# Substitutions in a nanobody against UPF0225 protein D6689_04220

The target is the bacterial UPF0225 protein D6689_04220, possibly a single domain of it. The site is a stretch of β-strands and neighbouring helices, where aromatic and aliphatic side chains lie beside charged ones. The binder is a 124-residue nanobody.

Target sequence: MSAVQCPCGNDAEFDRCCGPLIRGEASAETAEQLMRSRYSAYATGAVDYILQTHDPATAGDVDRDATEAWSKSAEWLGLEIVATEAGGPDDDEGVVEFVARYRLRGADAAHHERAQFRRCDGRWVFVDGALVKPKTVVRDAPKIGRNDPCPCGSGAKYKRCCGR

Starting binder: QVQLQESGGGLVQAGGSLRLSCTVSGRTDDINALGWFRQAAGKGREFVAAMFRAFGRTYHTDSVKGRFTISKDSAKNTMYLQMNSLKPEDTAVYYCAHSTNPGPSTGLDYFGNWGQGTQVTVSS

The predicted pose of the binder on its target:
Amino acid sequence: MSAVQCPCGNDAEFDRCCGPLIRGEASAETAEQLMRSRYSAYATGAVDYILQTHDPATAGDVDRDATEAWSKSAEWLGLEIVATEAGGPDDDEGVVEFVARYRLRGADAAHHERAQFRRCDGRWVFVDGALVKPKTVVRDAPKIGRNDPCPCGSGAKYKRCCGR
Amino acid sequence: QVQLQESGGGLVQAGGSLRLSCTVSGRTDDINALGWFRQAAGKGREFVAAMFRAFGRTYHTDSVKGRFTISKDSAKNTMYLQMNSLKPEDTAVYYCAHSTNPGPSTGLDYFGNWGQGTQVTVSS
């Protein structure tokens, strides 16, 4: 029996992870589970699921054709859940901070967002979100001088090895 | 190349409204974002609102949510910022900007091309 890894980043098969939610066979129990299933829906082109899990009060911002084109044009590279605030099985609201990574027209991108979720008629829905500002990249590696030994262990000077 | 032209700035009393326009000309088919930033005297340029092709979504900074609305008229290649319930703190030069970068961001370095700016002054 072959298995397809779930796109959401859980160590599980799609058909045992996000698949049942997307197919309407189960509902998300937490905001994080909903976020993961929505990412998997983007990654698999399940646009109906994206629309069905959007808060009706904010759903007017969603263009179905544009969403489908976006889903199909991107190469989906992964999802990272950075943090959650509430959104548990007994909560009515939650926040999930995530990074979705994709490639579009040959360029890699990261979508970093704090997404708000709430229960609507007993089901989790996506409400709205805010983009997280990118941080300045800080390099921790020490500066390697041209005449220093190369860190690869060759015994040569950096300028004559990896710094060539 | 894309050219951006802002208009609609002016002097308004607190509580009033203004609508800014940004006319976009040139090659527009690779634009991934259109946005508004503002710069008050003596401060850095800060994000106000943007429309992103990604996910078909708009974003507003918290201080303007509920008061400012970003919109677009594709037939006129024009983006708007409707500013209601204006406060003296909204006084700034407002710039429109665009990006061809694929990921969404509100950072200054994400937006690669800028208009000349339009002054908005809100008096108490």

All structures and all gains, losses and neutral effects below are computed estimates, not measurements. Numbering is sequential along each chain and follows no antibody scheme. Residues belong to the binder unless labelled as the target's.

At the start, Phe55 in CDR2 rests against target Tyr42, Trp70, Trp76 and His111, while Arg57 forms a salt bridge with target Asp128. In CDR3, the Pro102 backbone hydrogen-bonds to target Tyr102. Each step is built on, and compared with, the best design so far, called the baseline.

## Step 1: p.Ala54Phe, p.Arg57Trp, p.Gly103Val

The p.Ala54Phe, p.Arg57Trp, p.Gly103Val variant's predicted affinity for the target decreases. No reliable complex emerges. In CDR2, Ala54 originally sits against target Trp70, and Arg57 contacts target Phe126 and Asp128; in CDR3, Gly103 only grazes the surface. Added bulk or the missing charge may be responsible. The baseline stays.

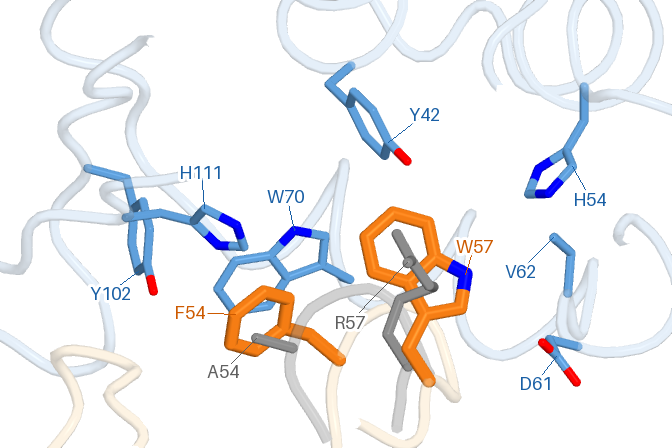
The p.Arg57Trp and p.Ala54Phe variant laid onto the earlier pose near target Tyr42, Trp70 and His111, with old side chains gray, new ones orange and target residues blue. Throughout, dashed lines are the polar contacts of just the one model drawn; only those that persist from model to model count as bonds in the text.

## Step 2: p.Pro104Thr

Predicted binding verdict for p.Pro104Thr in CDR3: improved. Threonine keeps proline's contacts with target His111 and Leu131, and adds a hydrogen bond to that histidine and a backbone pairing with target Ala110. Unlike proline, it has a hydroxyl and a backbone NH, which plausibly suit this partly polar strand. This becomes the baseline.

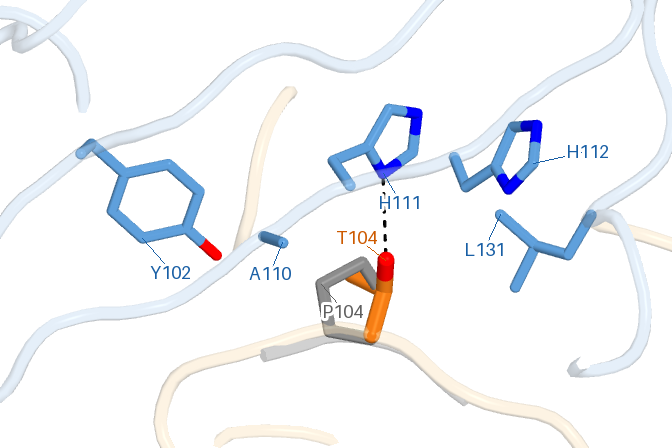
The p.Pro104Thr site beside target Ala110, His111 and Leu131, with the old binder laid onto the new pose.

## Step 3: p.Arg53Lys, p.Tyr59Met, p.Gly112His

With p.Arg53Lys, p.Tyr59Met and p.Gly112His, binding rises, per model. In CDR2, Lys53 touches target Trp70 more lightly than arginine does. Met59 gives up tyrosine's hydrogen bonds to target His111 and Glu113 and lies along target Gly129, Ala130 and Leu131. CDR3 position 112 makes no lasting contact either way.

The pose shifts, and Arg57 trades target Asp128 for Glu113, also nearing the positive target Arg38. No single substitution can be credited, and all three enter the baseline.

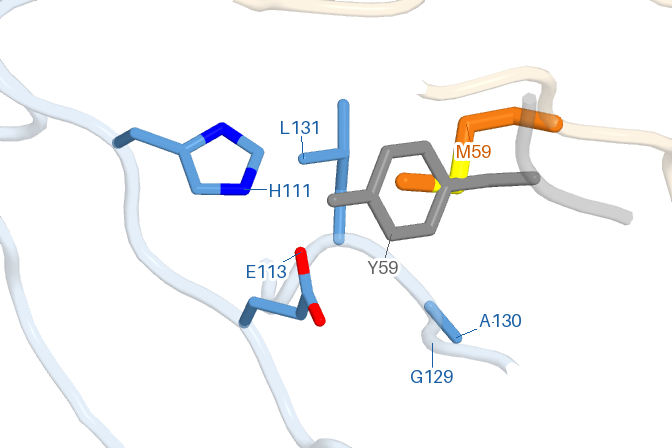
The p.Tyr59Met site with target His111, Glu113, Gly129, Ala130 and Leu131.

## Step 4: p.Gly103Asp

Following p.Gly103Asp in CDR3, the target is predicted to be bound about as well as by the baseline. Glycine's backbone bond to target Ser154 gives way to aspartate contacting target Ala109 and hydrogen-bonding to the backbone of target Ala110. As the pose moves, CDR2 gains backbone bonds but Arg57 loses its packing on target Glu113, so the changes may cancel. The baseline stays.

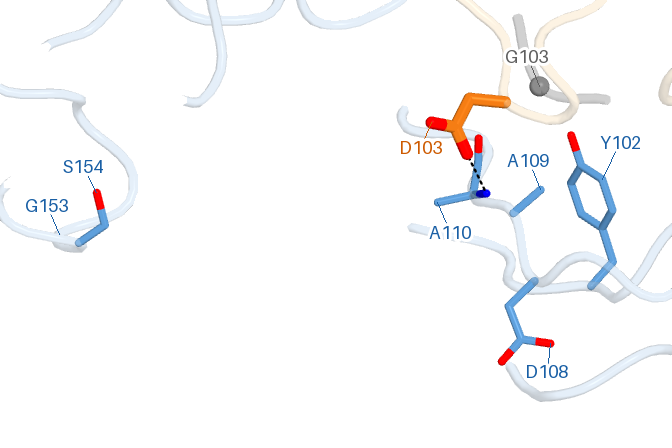
The p.Gly103Asp site with target Ala109, Ala110 and Ser154.

## Step 5: p.Gly103Ile, p.Leu108Glu, p.Tyr110Phe

The p.Gly103Ile, p.Leu108Glu, p.Tyr110Phe variant's computed affinity decreases sharply. CDR3 loses its contacts with the target's C-terminal region: Gly103 and Tyr110 with target Ser154, and Leu108 with target Arg160 and Arg164. In the shifted pose, Ile103 only brushes the target, Glu108 has no steady partner and Phe110 meets target Pro134. These contacts appear to be poor replacements, and none of the substitutions is kept.

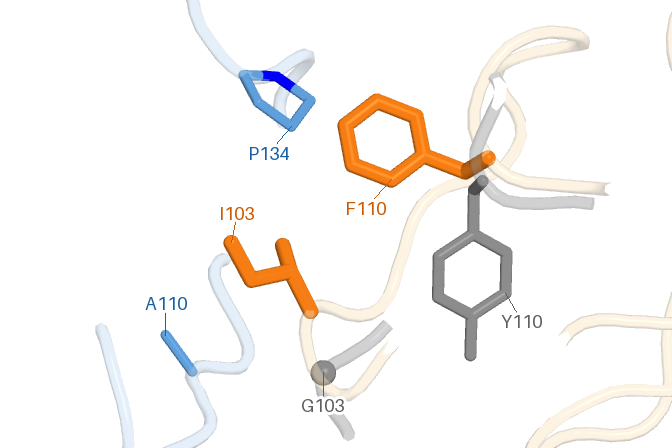
The p.Gly103Ile and p.Tyr110Phe sites near target Ala110 and Pro134, with the old binder laid onto the new pose.

## Step 6: p.Arg57His, p.Thr104Gly, p.Tyr110His

Predicted binding verdict for p.Arg57His, p.Thr104Gly and p.Tyr110His: much worsened. The variant cannot be placed with confidence. It removes the arginine that pairs with target Glu113, the threonine that bonds to target His111 and the tyrosine that rests on target Ser154. Any of these losses could matter. The baseline stays.

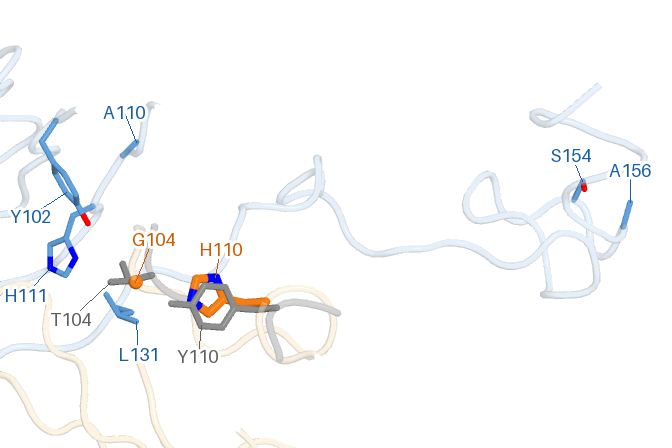
The p.Thr104Gly and p.Tyr110His sites with target His111, Leu131 and Ser154.

## Step 7: p.Leu108Glu

With p.Leu108Glu alone in CDR3, binding drops, per model. Leucine lies against target Arg164 and makes a backbone bond with target Arg160. Glutamate might seem a natural partner for arginines, yet it forms no stable contact. The pose also shifts, taking Phe55 off target Ala100, so the cost may lie partly elsewhere. The baseline stays.

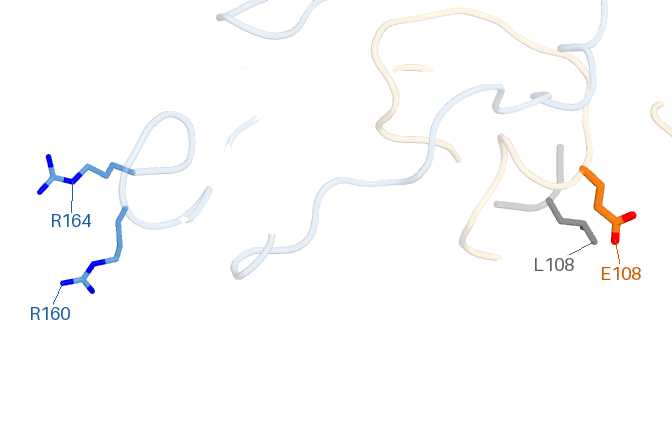
The p.Leu108Glu site with target Arg160 and Arg164.

## Step 8: p.Ala54Leu

Following p.Ala54Leu in CDR2, the target is expected to be bound far worse than by the baseline. Alanine touches only target Trp70, whereas leucine also reaches target Trp76, Tyr102 and His111. However, the binder moves, and Pro102 loses its hydrogen bond to target Tyr102. The larger side chain probably crowds the aromatic cluster that Phe55 already occupies. Alanine is retained.

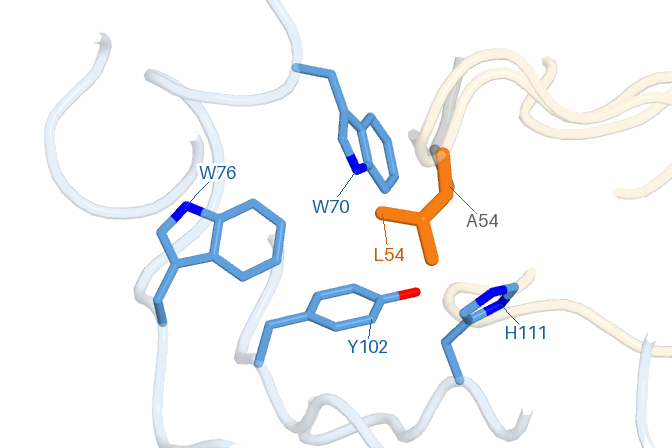
The p.Ala54Leu site among target Trp70, Trp76, Tyr102 and His111.

## Step 9: p.Asn101Phe, p.Pro102Trp, p.Asp109Glu

The p.Asn101Phe, p.Pro102Trp, p.Asp109Glu variant's predicted affinity decreases steeply. No dependable pose is found. In the baseline CDR3, Pro102 nestles against target Leu104, Ala107 and Ala109, Asn101 skims target Ser154, and Asp109 contacts target Ala156 and Arg160. Adjacent large rings may not fit, though the individual effects are unresolved. The baseline stays.

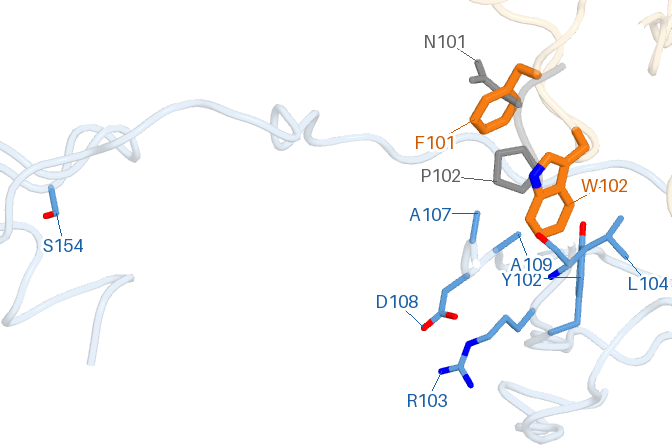
The p.Pro102Trp and p.Asn101Phe sites with target Tyr102, Leu104, Ala107 and Ala109.

## Step 10: p.Lys53Gly, p.Ala54Ser, p.Arg57Tyr

Predicted binding verdict for p.Lys53Gly, p.Ala54Ser and p.Arg57Tyr: much worsened. This CDR2 variant yields no trustworthy complex. Glycine adds flexibility and serine adds polarity beside target Trp70, while tyrosine cannot reproduce arginine's salt bridge with target Glu113. Each is a possible cause, and none is carried forward.

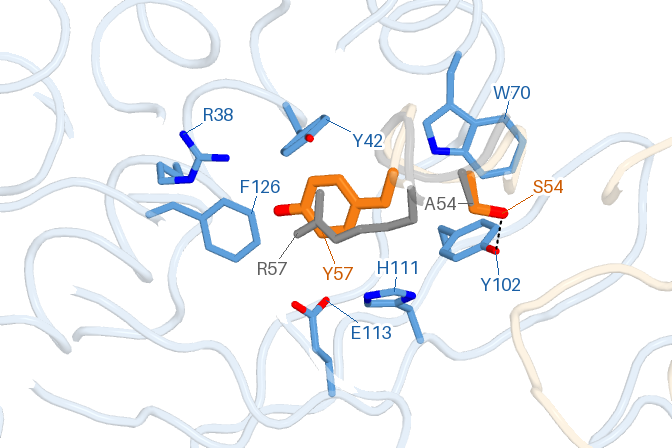
The p.Arg57Tyr and p.Ala54Ser sites with target Arg38, Trp70, Glu113 and Phe126.

## Step 11: p.Asp109Gln

With p.Asp109Gln in CDR3, binding drops, per model. Aspartate contacts target Ala156 and Arg160, bonding to the latter through the backbone; the longer, neutral glutamine holds neither. The pose moves, Met59 leaves target Gly129 and Ala130, and framework Lys65 loses a salt bridge with target Asp128. The effect therefore seems to spread beyond the loop. Aspartate is retained.

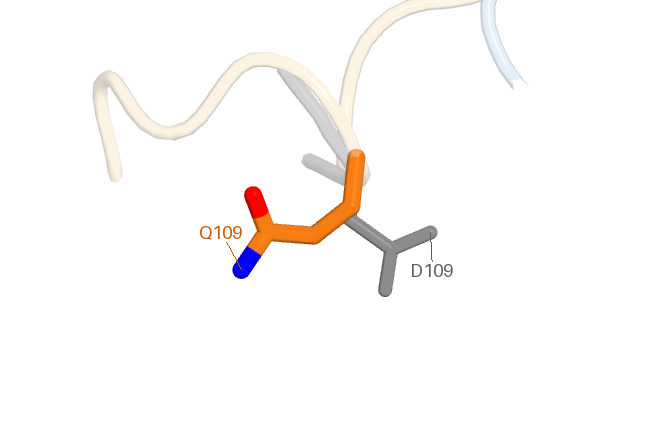
The p.Asp109Gln site, with the old binder laid onto the new pose and no target residue close enough to draw.

## Step 12: p.Thr104Val

Following p.Thr104Val in CDR3, the target is predicted to be bound far worse than by the baseline. Valine has nearly threonine's shape and still contacts target His111 and Leu131, but the hydrogen bond to the histidine disappears. The pose shifts and Phe52 leaves target Leu131. Together with step 2, this suggests that the hydroxyl helps position the binder. Threonine is retained.

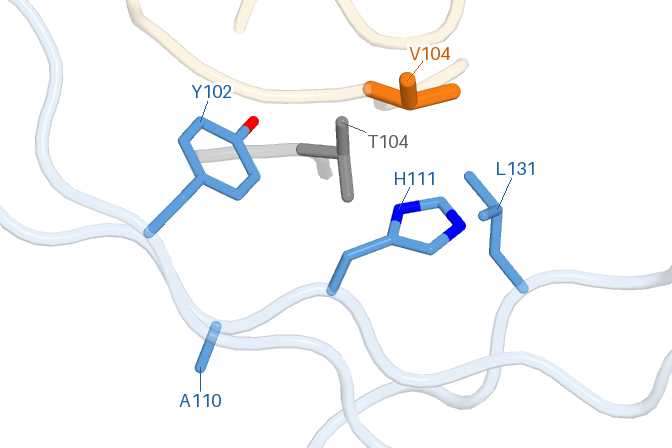
The p.Thr104Val site with target Ala110, His111 and Leu131.

## Step 13: p.Met59Tyr, p.Gly103Asp, p.Leu108Glu

The p.Met59Tyr, p.Gly103Asp, p.Leu108Glu variant's modelled affinity is roughly maintained. In a shifted pose, Tyr59 regains its hydrogen bonds to target His111 and Glu113, and both Asp103 and Thr104 bond to the backbone of target Ala110. Glu108 again lacks a partner. The added bonds may offset the cost seen in step 7. The baseline stays.

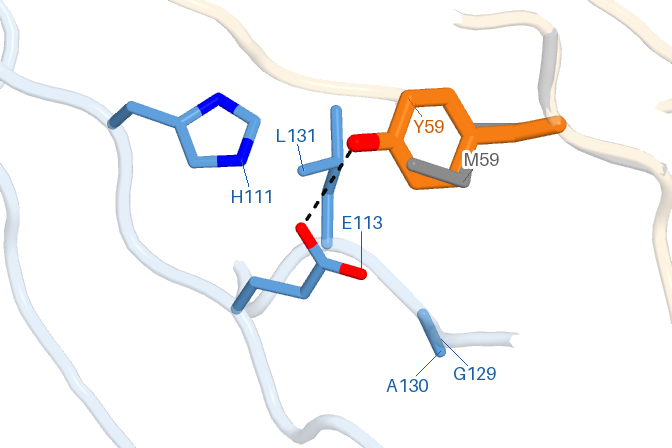
The p.Met59Tyr site near target His111, Glu113 and Leu131, with the old binder laid onto the new pose.

## Step 14: p.Asn32Ile, p.Phe55Tyr, p.Arg57Tyr

Predicted binding verdict for p.Asn32Ile, p.Phe55Tyr and p.Arg57Tyr: much worsened. No credible pose results. Asn32 in CDR1 is only lightly engaged with target Leu104 and Arg105 in the baseline, but Phe55 is surrounded by target rings, where an added hydroxyl may fit poorly. Arg57's salt bridge is also sacrificed, so the cause remains ambiguous. The baseline stays.

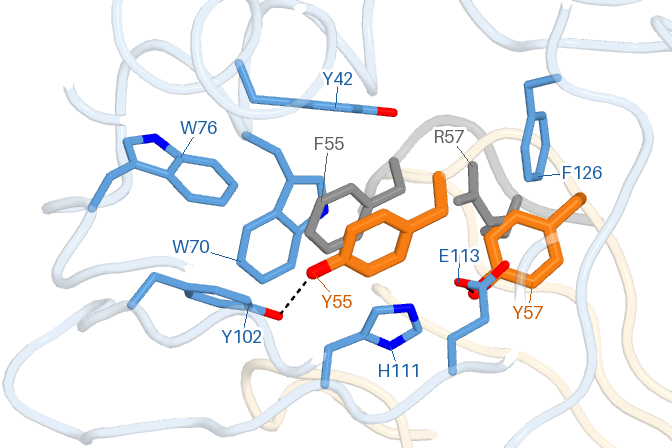
The p.Phe55Tyr and p.Arg57Tyr sites with target Tyr42, Trp70, Trp76, Glu113 and Phe126.

## Step 15: p.Lys53Val

With p.Lys53Val in CDR2, binding holds about steady, per model. Valine sits more firmly against target Trp70 than lysine does, as suits a nonpolar side chain beside an indole ring. Elsewhere, Lys65, Leu108 and Tyr110 lose contacts, perhaps balancing that gain. Lysine is retained.

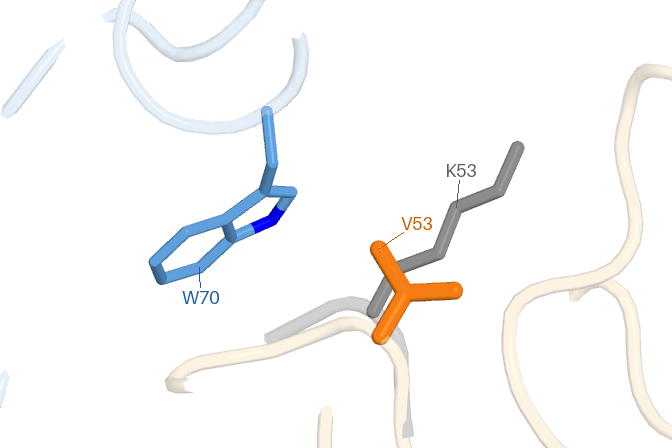
The p.Lys53Val site beside target Trp70.

## Step 16: p.Lys53Glu, p.Thr104Ala, p.Leu108Val

Following p.Lys53Glu, p.Thr104Ala and p.Leu108Val, the target is expected to be bound far worse than by the baseline. Glu53 gains a salt bridge with target Arg105 and contacts target Trp70 and Leu104. However, Ala104 cannot keep the hydrogen bond to target His111, Val108 loses leucine's contacts, and the shifted Phe55 leaves target Trp76 and Ala100. The new charge pair apparently cannot compensate. The baseline stays.

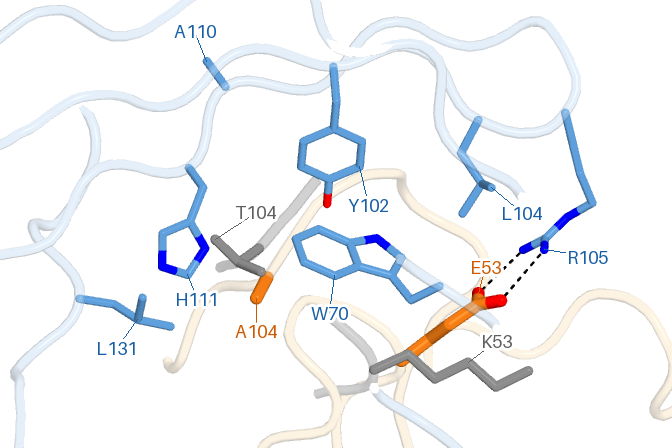
The p.Thr104Ala and p.Lys53Glu sites with target Trp70, Arg105, His111 and Leu131.

## Step 17: p.Gly56Ile, p.Gly103Asp, p.Leu108Glu

The p.Gly56Ile, p.Gly103Asp, p.Leu108Glu variant's predicted affinity increases. Where glycine in CDR2 has no steady contact, Ile56 lays a nonpolar side chain against target Ala66 and Thr67 on a helix. Asp103 again engages target Ala109 and Ala110, while Glu108 stays free and CDR3 releases target Ser154 and Arg160.

Neither CDR3 substitution helps alone, which makes the helix contact a plausible contributor, but Ile56 is never tested separately. All three enter the baseline.

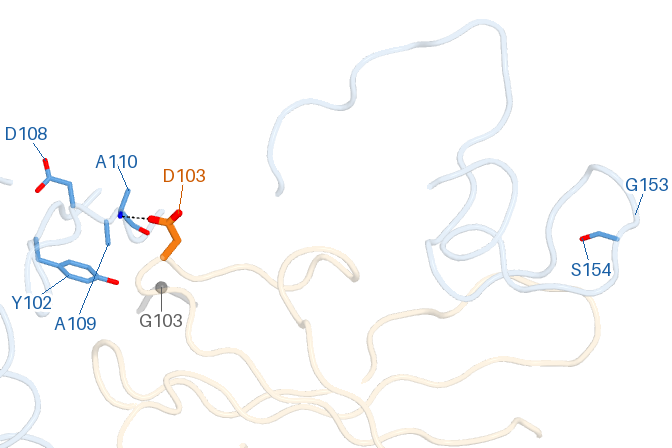
The p.Gly103Asp site with target Tyr102, Ala109, Ala110 and Ser154.

## Step 18: p.Asn32Phe, p.Thr106Val, p.Gly107Pro

Predicted binding verdict for p.Asn32Phe, p.Thr106Val and p.Gly107Pro: much worsened. Phe32 in CDR1 contacts target Trp70 and Leu104, where asparagine only brushes the leucine. In CDR3, Val106 loses threonine's contact with target Leu131, and Pro107 just grazes target Pro134 where glycine has no partner. The pose shifts, possibly because proline restricts the loop. The baseline stays.

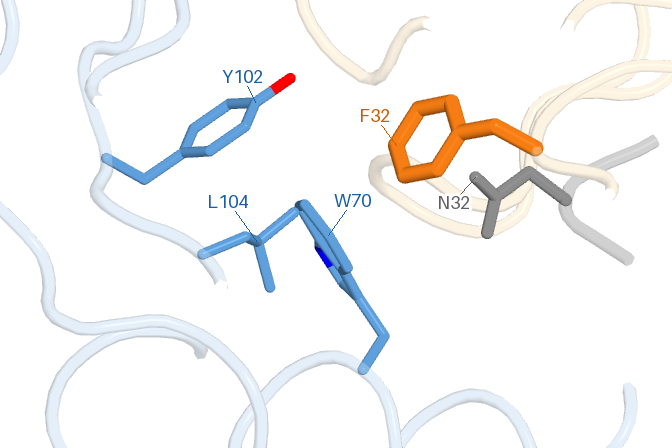
The p.Asn32Phe site with target Trp70, Tyr102 and Leu104.

## The resulting design

The best design is the step 17 variant, with a confidently modelled interface and far better predicted binding than the start. It carries p.Arg53Lys, p.Gly56Ile, p.Tyr59Met, p.Gly103Asp, p.Pro104Thr, p.Leu108Glu and p.Gly112His.

Final binder: QVQLQESGGGLVQAGGSLRLSCTVSGRTDDINALGWFRQAAGKGREFVAAMFKAFIRTMHTDSVKGRFTISKDSAKNTMYLQMNSLKPEDTAVYYCAHSTNPDTSTGEDYFHNWGQGTQVTVSS

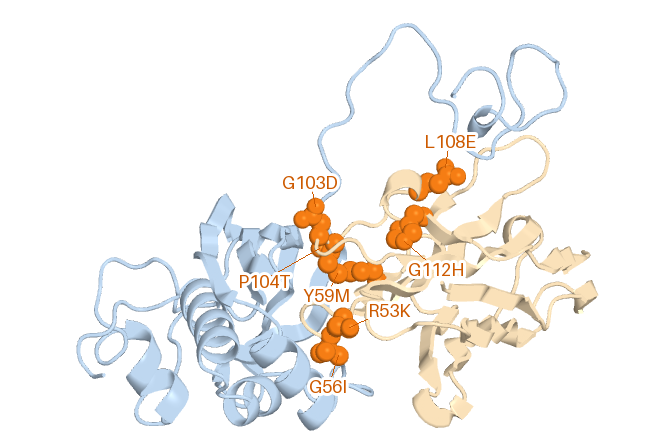
The whole final complex, with the target pale blue, the binder pale orange and side chains that differ from the start as orange spheres.

## What this target wants from a binder

In CDR2, the predictions favor Phe55 among target Tyr42, Trp70, Trp76 and His111, with a small Ala54 beside it. The best design adds nonpolar Ile56 on the helix, and Phe52 and Met59 against target Leu131. Arg57 pairs with target Glu113 and rests on target Phe126; every variant replacing it fares worse, though always alongside other substitutions. Position 53 accepts lysine or valine.

In CDR3, the clearest predicted preference is for threonine at 104, which both contacts and hydrogen-bonds to target His111. Compact Pro102, Asp103 against the target Ala110 backbone, and Thr106 on target Leu131 complete the interface.

The predictions disfavor added bulk at 54, loss of the hydroxyl at 104 and glutamine at 109, and less certainly large rings at 101 and 102. Glu108 is tolerated in some combinations but costly alone. Extra contacts are expected to help most when they leave the existing CDR2 and CDR3 anchors in place.